The target was a nucleotide-binding protein of the universal stress protein A (UspA) family, from Methanonatronarchaeia. Its site was largely helical, with exposed hydrophobic side chains lying beside charged ones, and the binder was a nanobody (VHH) of 118 residues.

Target sequence: MKVLAPVRYPILEQGRRTLIKAKEIALENEAELVILYVNLFQDGDDIKKIELRREVERLIDGYPAQYIIKEGFLVEEVILDEIVRQNPDLVVLGKNQESKWKRLLKSLIKTEANRYFPNVEKYIKDRADTEIIVVD

Starting nanobody: QVQLVESGGGLVQAGGSLRLSCVVSGSSISINSAGWYRQAPGKQRELVAAISLVGETIYVDSVKGRFTISKDNAKKTVYLQMNSLKPEDTADYFCNLRLFGSEPSSVWGQGTQVTVSS

A model of the two together, with the target as the first chain:
């Protein structure tokens, strides 16, 4: 079982709850945990990998995790790309993140833009295999 | 391998216009999202404009209302229309293309120089 949890820097309260929930699920299921750090190009990038990783490790009580840093200009697009790459069983999202992510998928289907992205097209067709857990 | 060919730079007087083009070629042709960046001498490269998978756009404040990013997926081209140019817009302009599901996850162009004279 693989759990994906995206996080933004700085880690605010909803990000904290997302990480803790992801760790709880991973611990309960003896799951692989993947932490996705989303950096936006427009925000300017001063993220110090060591400092960010220490903060996350503290929040998840040192639970073993794969740490991935990805850049983009929309959080929901970075999340979608990583879901397609990692093929996780479960993704933990904040409510605002989940709403934006669903809107992106709906727009891709409506505009047929997914036909330019075979992996996204396959995921949209098969997405019943990925569970989304929403944290307020 | 994906390659980016940038064009449209040059010398222009303040108040003028230029249109930059970034043509994408190679075996992987999915345009996920793209951005235009600029780098003035002695400064860090900075985002100017970006366009999403579905055509949503983002601009830095200094270019809002003057610059327009667009893309044409059929032509595999990303554009930056630059109007009302100012001397502070003088820089090397670079296209970055994010490649969905690929390694590397993004590719840079070689850049095109824009010089705005007063």
């Amino acid at each position: 079982m693989k759990v994906l949890a995206p996080v933004r820097y700085p880690i605010l309260e909803q990000g904290r709850r997302t990480l803790i929930k992801a760790k709880e699920i991973a611990l309960e299921n003896e799951a692989e945990l993947v932490i996705l750090y989303v950096n936006l190009f427009q925000d300017g990038d001063d993220i110090k990998k060591i400092e960010l990783r220490r903060e996350v490790e503290r929040l998840i009580d040192g639970y073993p995790a794969q740490y991935i840093i990805k850049e983009g200009f929309l959080v929901e697009e970075v999340i979608l790309d990583e879901i397609v790459r990692q093929n996780p069983d479960l993704v933990v999202l904040g409510k605002n993140q989940e709403s934006k992510w669903k809107r992106l998928l709906k727009s891709l289907i409506k505009t047929e833009a997914n036909r330019y992205f075979p992996n996204v097209e396959k995921y949209i067709k098969d997405r019943a295999d990925t569970e989304i857990i929403v944290v307020d | 391998q994906v390659q980016l060919v940038e064009s449209g730079g040059g010398l222009v007087q303040a108040g003028g216009s230029l249109r930059l083009s970034c043509v994408v070629s190679g075996s992987s042709i999915s345009i996920n999202s793209a951005g235009w960046y600029r780098q003035a001498p002695g400064k860090q490269r900075e985002l100017v404009a970006a366009i999403s998978l579905v055509g949503e756009t983002i601009y830095v404040d200094s270019v809002k209302g003057r610059f327009t990013i667009s893309k044409d997926n059929a032509k595999k081209t990303v554009y930056l229309q630059m109007n009302s140019l100012k001397p502070e817009d003088t820089a090397d302009y670079f296209c970055n293309l994010r490649l969905f599901g690929s390694e590397p996850s993004s590719v840079w162009g070689q850049g095109t120089q824009v010089t705005v004279s007063s």

All structures and binding effects described here were inferred by computation, and none was observed experimentally. Residues are numbered sequentially along each chain, without an antibody numbering scheme.

In the starting model, CDR3 laid F100 against the target's L80, D81, V84, F117 and V120, and formed salt bridges from R98 to the target's D81 and from E103 to its K70 and R85. CDR2 met the target's F73, L74, E77, S107, L108 and F117, while framework residues touched its F41, Q42 and Y116. Each candidate was compared with the baseline, the best design up to that point, initially this one.

The first candidate carried S30→K in CDR1, where the serine only grazed the target's Y116. This binder was predicted to bind less avidly than the baseline and was set aside. No reliable complex was obtained, but a lysine charge may have been poorly suited to the aromatic surface around the target's Y116 and F117.

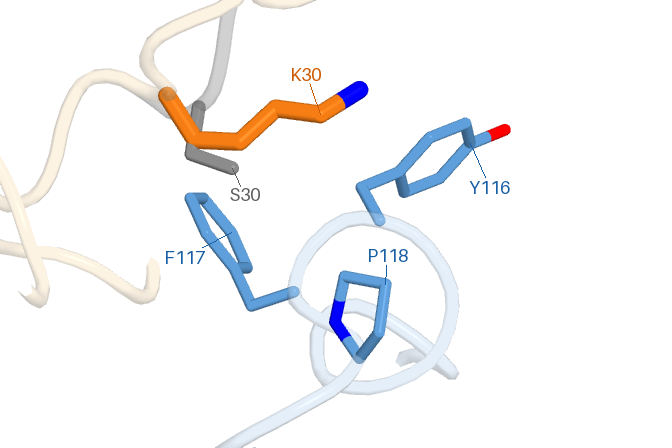
The S30→K mutation beside the target's Y116, F117 and P118, with the old side chain in gray, the new one in orange and target residues in blue. These views use one predicted model apiece and draw its polar contacts as dashes; the text goes by what most predictions agree on, which may be fewer bonds.

The mutation L53→N replaced a CDR2 leucine that lay against the target's E77, L108 and F117 and hydrogen-bonded to E77 through its backbone. Carrying it, the nanobody was probably a weaker binder, and the leucine stayed. The complex could not be modelled with confidence. Asparagine retains the backbone groups, so the likelier cost was a polar amide in place of hydrophobic packing.

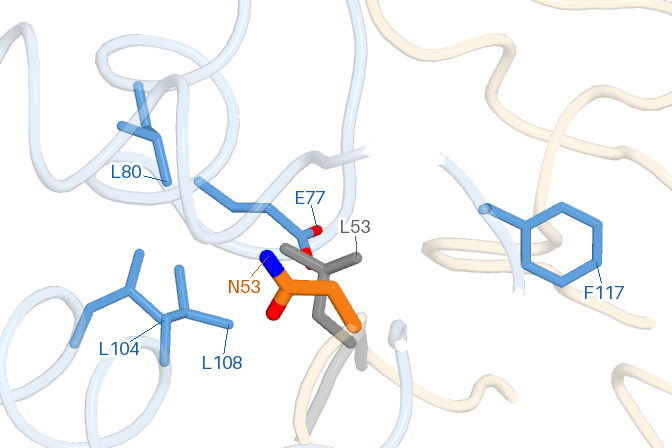
L53→N with the target's E77, L80, L104, L108 and F117.

Another candidate, S30→Y, exchanged the serine at the edge of the target's Y116 for an aromatic residue. In this variant, predicted recognition of the target was essentially intact, and the baseline was retained. The tyrosine settled on the target's A113 and F117, while framework N73 left the target's Y116 and binder E56 moved away from the like-charged target E76. These gains and losses may have roughly cancelled.

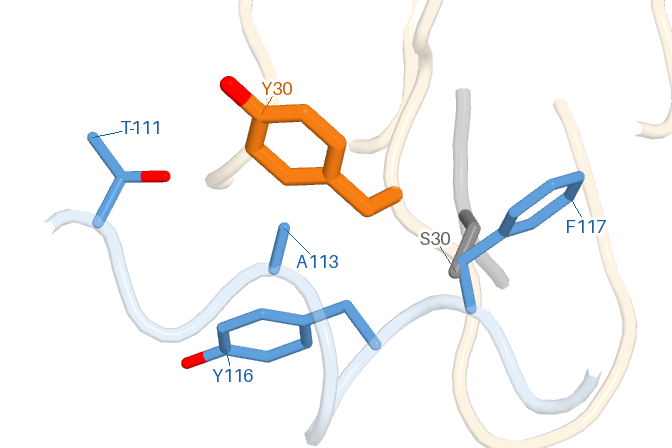
S30→Y with the target's T111, A113, Y116 and F117, the old binder superimposed on the new pose.

The CDR2 mutations A50→G and I51→T were made together. The alanine rested on the target's F73, whereas the isoleucine had no persistent contact. Introduced into the baseline, the pair produced no net change in computed binding and was not kept. Both new residues merely brushed the target's F73, but framework L47 now leaned on that ring, perhaps compensating for the missing methyl group.

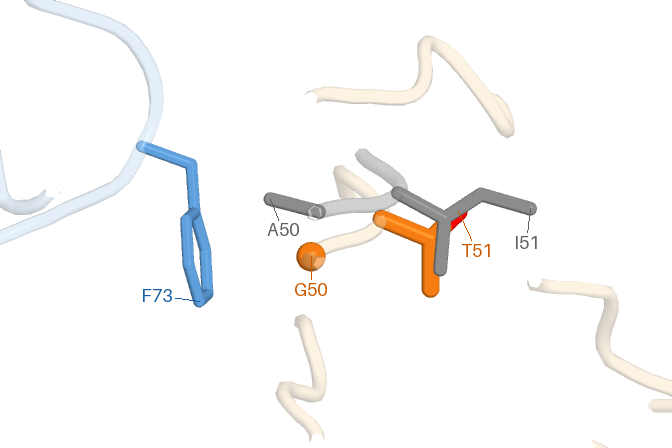
A50→G and I51→T beside the target's F73.

With A50→E, the same alanine against the target's F73 became an acidic residue. Were this mutation adopted, the target was expected to be held more weakly, so it was rejected. There was no dependable pose to inspect; plausibly, a longer, charged side chain could not be accommodated against a phenyl ring.

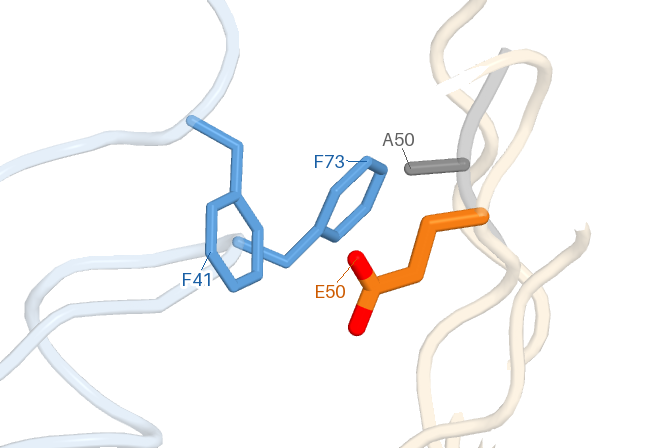
A50→E with the target's F41 and F73.

In CDR3, G101→R altered a glycine whose backbone hydrogen-bonded to the target's D81. The resulting binder was predicted to engage the target less avidly than the baseline, which stood. The model did not settle on a convincing arrangement. Although arginine might have paired with the target's D81, it also brought bulk and positive charge close to the target's R85.

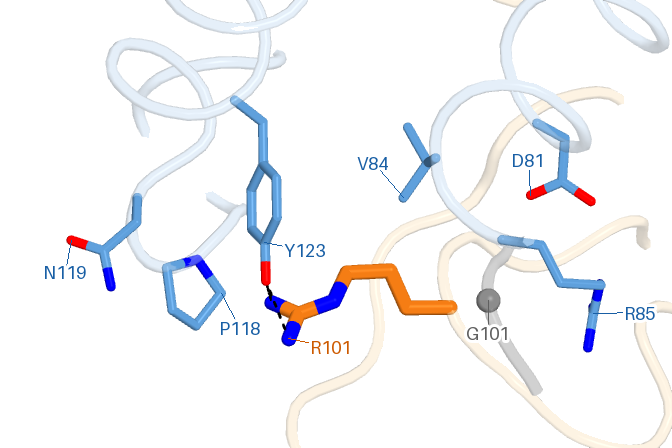
G101→R with the target's D81, V84, R85 and Y123.

The next candidate combined L53→H and V54→F. The leucine contacted the target's E77, L108 and F117, and the valine its S107 and L108. With both mutations the nanobody was probably a weaker binder, and neither was kept. No trustworthy pose emerged. The polarity of histidine or the bulk of phenylalanine could have been responsible, but their effects were not separated.

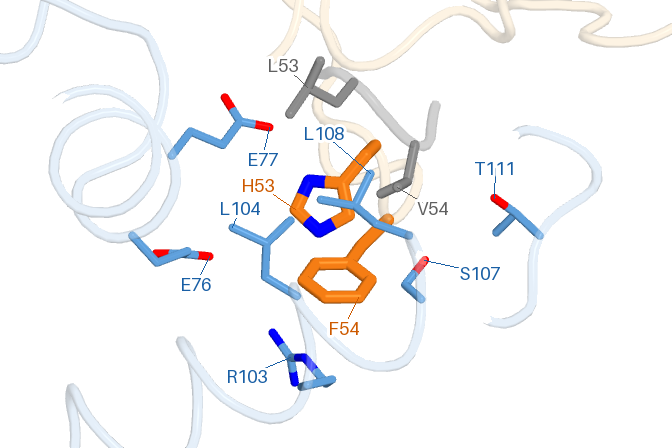
L53→H and V54→F with the target's E77, L104, S107 and L108.

The mutation G101→K returned to the glycine bonded to the target's D81. Modelled recognition was poorer in this variant, and the glycine remained. Again the placement of the binder was uncertain. Taken with the arginine result, this suggested that a long, basic side chain was unsuitable here, whether through size or charge.

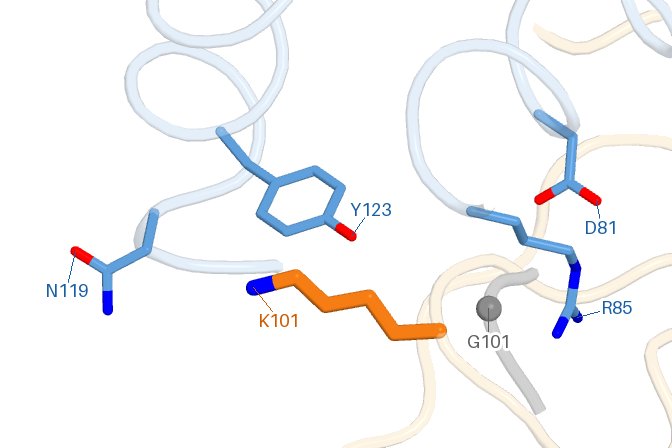
G101→K with the target's D81, R85, N119 and Y123.

The mutation S52→T added a methyl group to a CDR2 serine lying against the target's L74. Introduced into the baseline, it produced a predicted gain in binding and was carried forward. The threonine kept that contact, while binder S33 gained a hydrogen bond to the target's E77, binder R98 reached its F73, and binder E56 no longer sat near its E76. The branched side chain may have steadied the loop in a position that suited its neighbours.

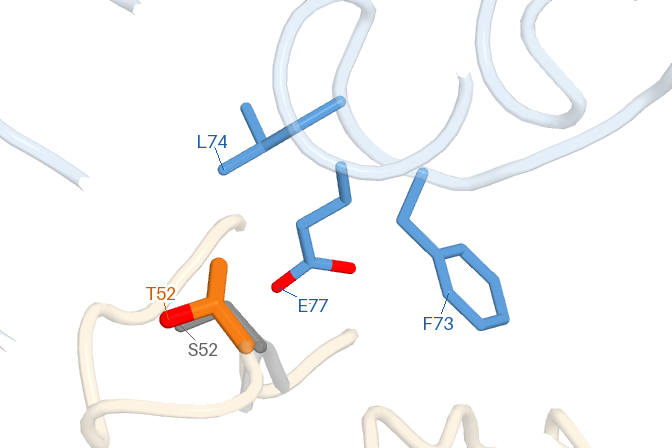
S52→T with the target's F73, L74 and E77.

On this new baseline, S30→Y was tested again, the serine now resting against the target's Y116 and F117. With the mutation adopted, the target was expected to be held more tightly, and this candidate became the baseline. The tyrosine lay on the target's F117, from which binder N32 and L53 withdrew, and new contacts joined binder A74 to the target's Y116 and binder F100 to its Y123. Since the same mutation had earlier been neutral, its value apparently depended on how T52 seated the binder.

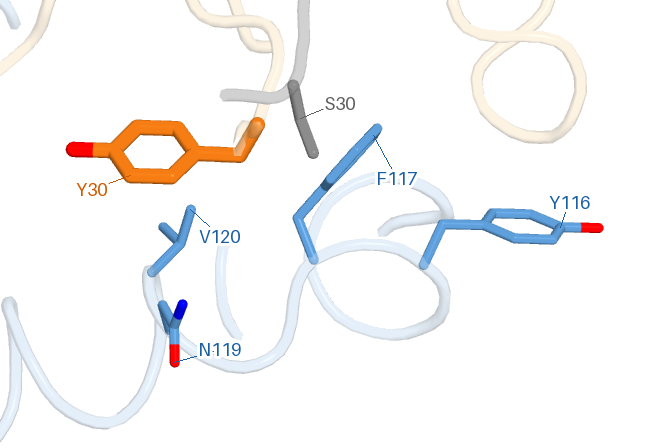
S30→Y with the target's Y116, F117, N119 and V120.

The pair S33→Y and A50→F enlarged residues that both touched the target's F73, the serine also hydrogen-bonding to its E77. This binder was predicted to bind far less avidly than the baseline and was discarded. It yielded no credible complex. The added rings probably crowded the target's F73, and the serine's hydrogen bond was removed, though neither mutation could be blamed individually.

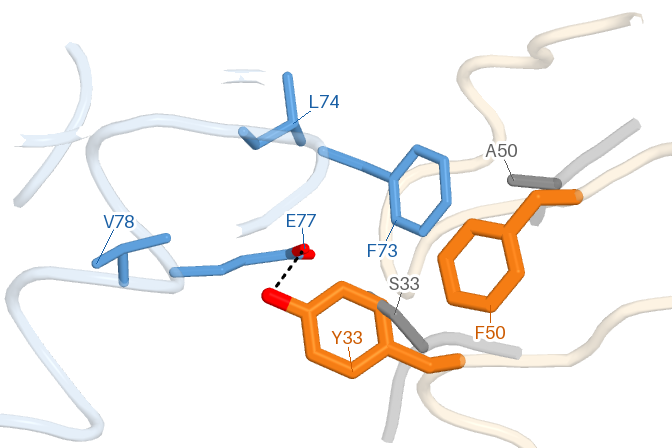
S33→Y and A50→F with the target's F73, L74, E77 and V78.

The mutations L53→I and V54→I followed. At this stage the leucine contacted the target's E77 and L108, while the valine only skimmed its L74, L104 and S107. Carrying both, the nanobody was probably a stronger binder, and the pair entered the baseline. I53 kept the leucine's contacts and also reached the target's F117, and I54 sat more firmly on its L74 and S107. Modest reshaping that preserved aliphatic character seemed to fit this surface, although the credit belonged to the pair.

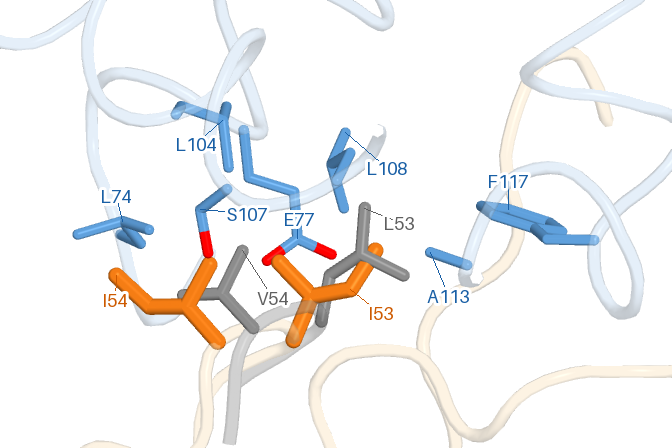
L53→I and V54→I with the target's L74, E77, S107, L108 and F117.

A further candidate joined I31→L in CDR1 with G101→A in CDR3. The isoleucine had no lasting contact, and the glycine made its backbone bond to the target's D81. Predicted recognition was better in this variant, and both mutations were retained. L31 nestled among the target's L108, F117 and Y123, while A101 preserved the bond and added contact with its V84. Binder S28 and Y30 gained hydrogen bonds to the backbone of the target's Y116 and L108, respectively, although binder R98 left its F41 and F73. Either mutation might have helped by burying more hydrophobic surface, and position 101 evidently had room for a methyl group.

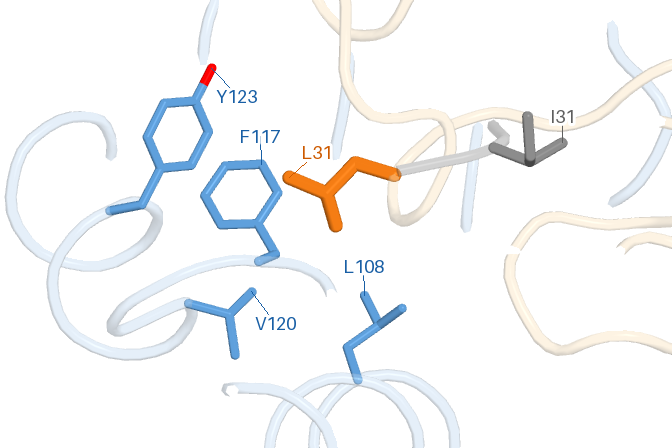
I31→L with the target's L108, F117, V120 and Y123, the old binder superimposed on the new pose.

The reversion Y30→S removed a tyrosine that by now hydrogen-bonded to the backbone of the target's S107 and L108 and lay against its L108, A113, Y116, F117 and V120. Introduced into the baseline, it produced a large loss in computed binding, so the tyrosine stayed. The serine made no stable contact; binder S28 also lost its hydrogen bond, and binder L31 parted from the target's L108 and Y123. The tyrosine thus appeared to anchor its neighbours in CDR1 as well as itself.

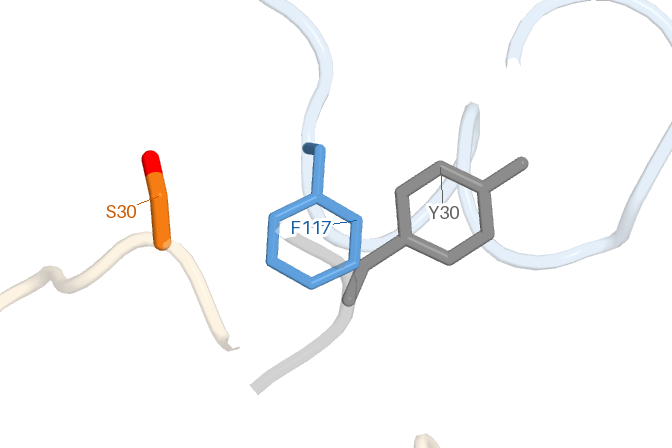
Y30→S with the target's F117, the old binder superimposed on the new pose.

The same tyrosine was changed by Y30→R, alongside I54→W at an isoleucine contacting the target's L74, L104, S107 and L108. Were these mutations adopted, the target was expected to be held much more weakly, and they were rejected. No pose could be assigned reliably. Losing the tyrosine might have sufficed, given the serine result, so an additional penalty from tryptophan's bulk remained conjectural.

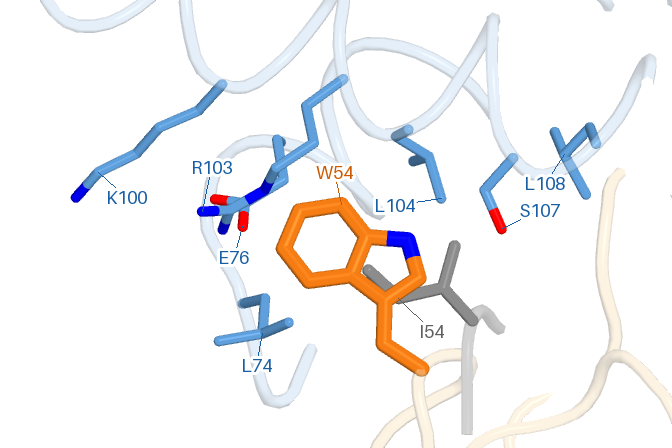
I54→W with the target's L74, R103, L104, S107 and L108.

The combination E56→N and R98→Q neutralised charges in CDR2 and CDR3. The glutamate formed a salt bridge with the target's R103. The arginine formed salt bridges with the target's E77 and D81, touched its G72 and hydrogen-bonded to the backbone of its E71. This binder was predicted to bind more avidly and replaced the baseline. N56 scarcely met the target's L74, Q98 lay against its F41 and F73, and the backbone of binder I54 gained a hydrogen bond to its E77. Binder S33 lost its bond to that glutamate, and Y30 and I53 shed some packing. The contacts did not fully explain the gain, though the salt bridges may have barely repaid the cost of desolvating their charges.

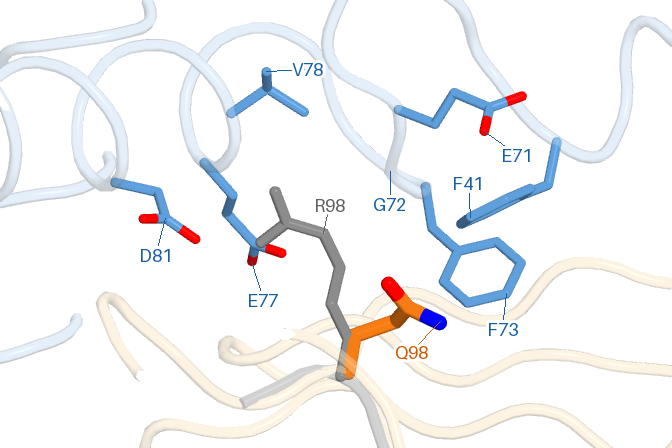
R98→Q with the target's F41, E71, F73, E77 and D81.

The mutations A34→M in CDR1 and L99→I in CDR3 concerned residues at the margin of the interface, near the target's F73 and its D81 and R85, respectively. Carrying them, the nanobody was probably a weaker binder, and the baseline was unchanged. Both new side chains remained marginal. Binder S33 gained contact with the target's F73, but S28 lost its hydrogen bond and Y30 released the target's L108, suggesting an indirect shift of CDR1.

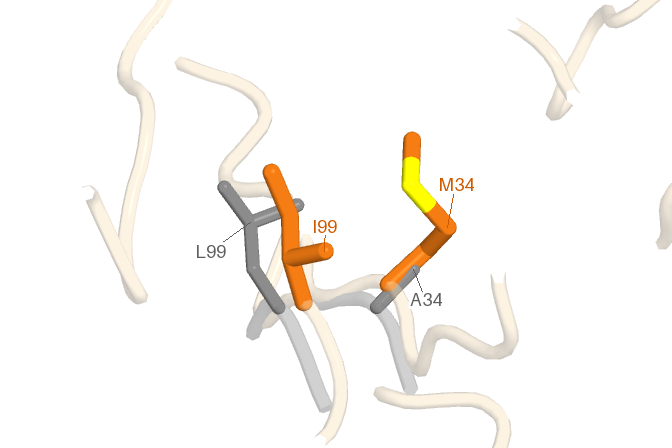
L99→I and A34→M, with no target residue close enough to be drawn.

The best design overall therefore carried S30→Y, I31→L, S52→T, L53→I, V54→I, E56→N, R98→Q and G101→A. It was predicted to bind far better than the starting nanobody, with a confidently modelled interface.

Final nanobody: QVQLVESGGGLVQAGGSLRLSCVVSGSSIYLNSAGWYRQAPGKQRELVAAITIIGNTIYVDSVKGRFTISKDNAKKTVYLQMNSLKPEDTADYFCNLQLFASEPSSVWGQGTQVTVSS

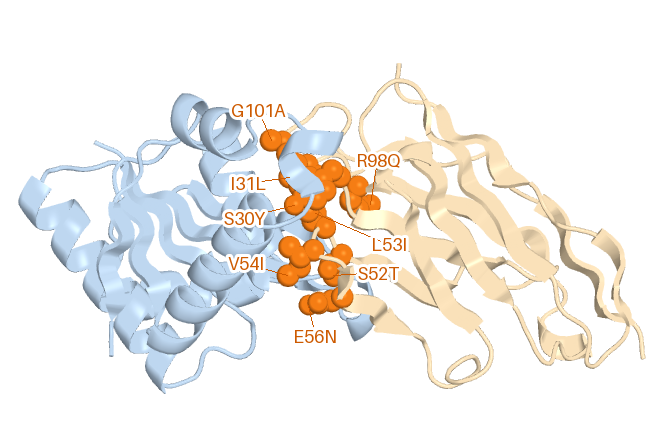
The final complex, with the target in pale blue, the binder in pale orange and side chains that differ from the start as orange spheres.

Taken together, the predictions favored hydrophobic coverage of the target's L108, Y116, F117 and Y123, supported by hydrogen bonds to its backbone. Binder Y30 had the clearest individual support, offering both a ring and a hydroxyl group, with L31 packed alongside. In CDR2, the models favored threonine at 52 and medium-sized aliphatic residues at 53 and 54, facing the target's L74, E77 and L108. Around the target's F73, they accommodated small residues at binder positions 33 and 50 and a neutral glutamine at 98. In CDR3, a small residue at 101 suited the space by the target's D81 and V84, while F100 and the salt bridge from binder E103 to the target's R85 persisted without being tested by mutation.

The predictions disfavored serine or basic residues in place of Y30, a charge at 50, asparagine at 53 and long basic side chains at 101. Bulky aromatics at 33, 50 and 54 also fared poorly, although they were tested only in combinations. Overall, the computed preference was for closely fitting, largely uncharged side chains, even at the expense of some salt bridges.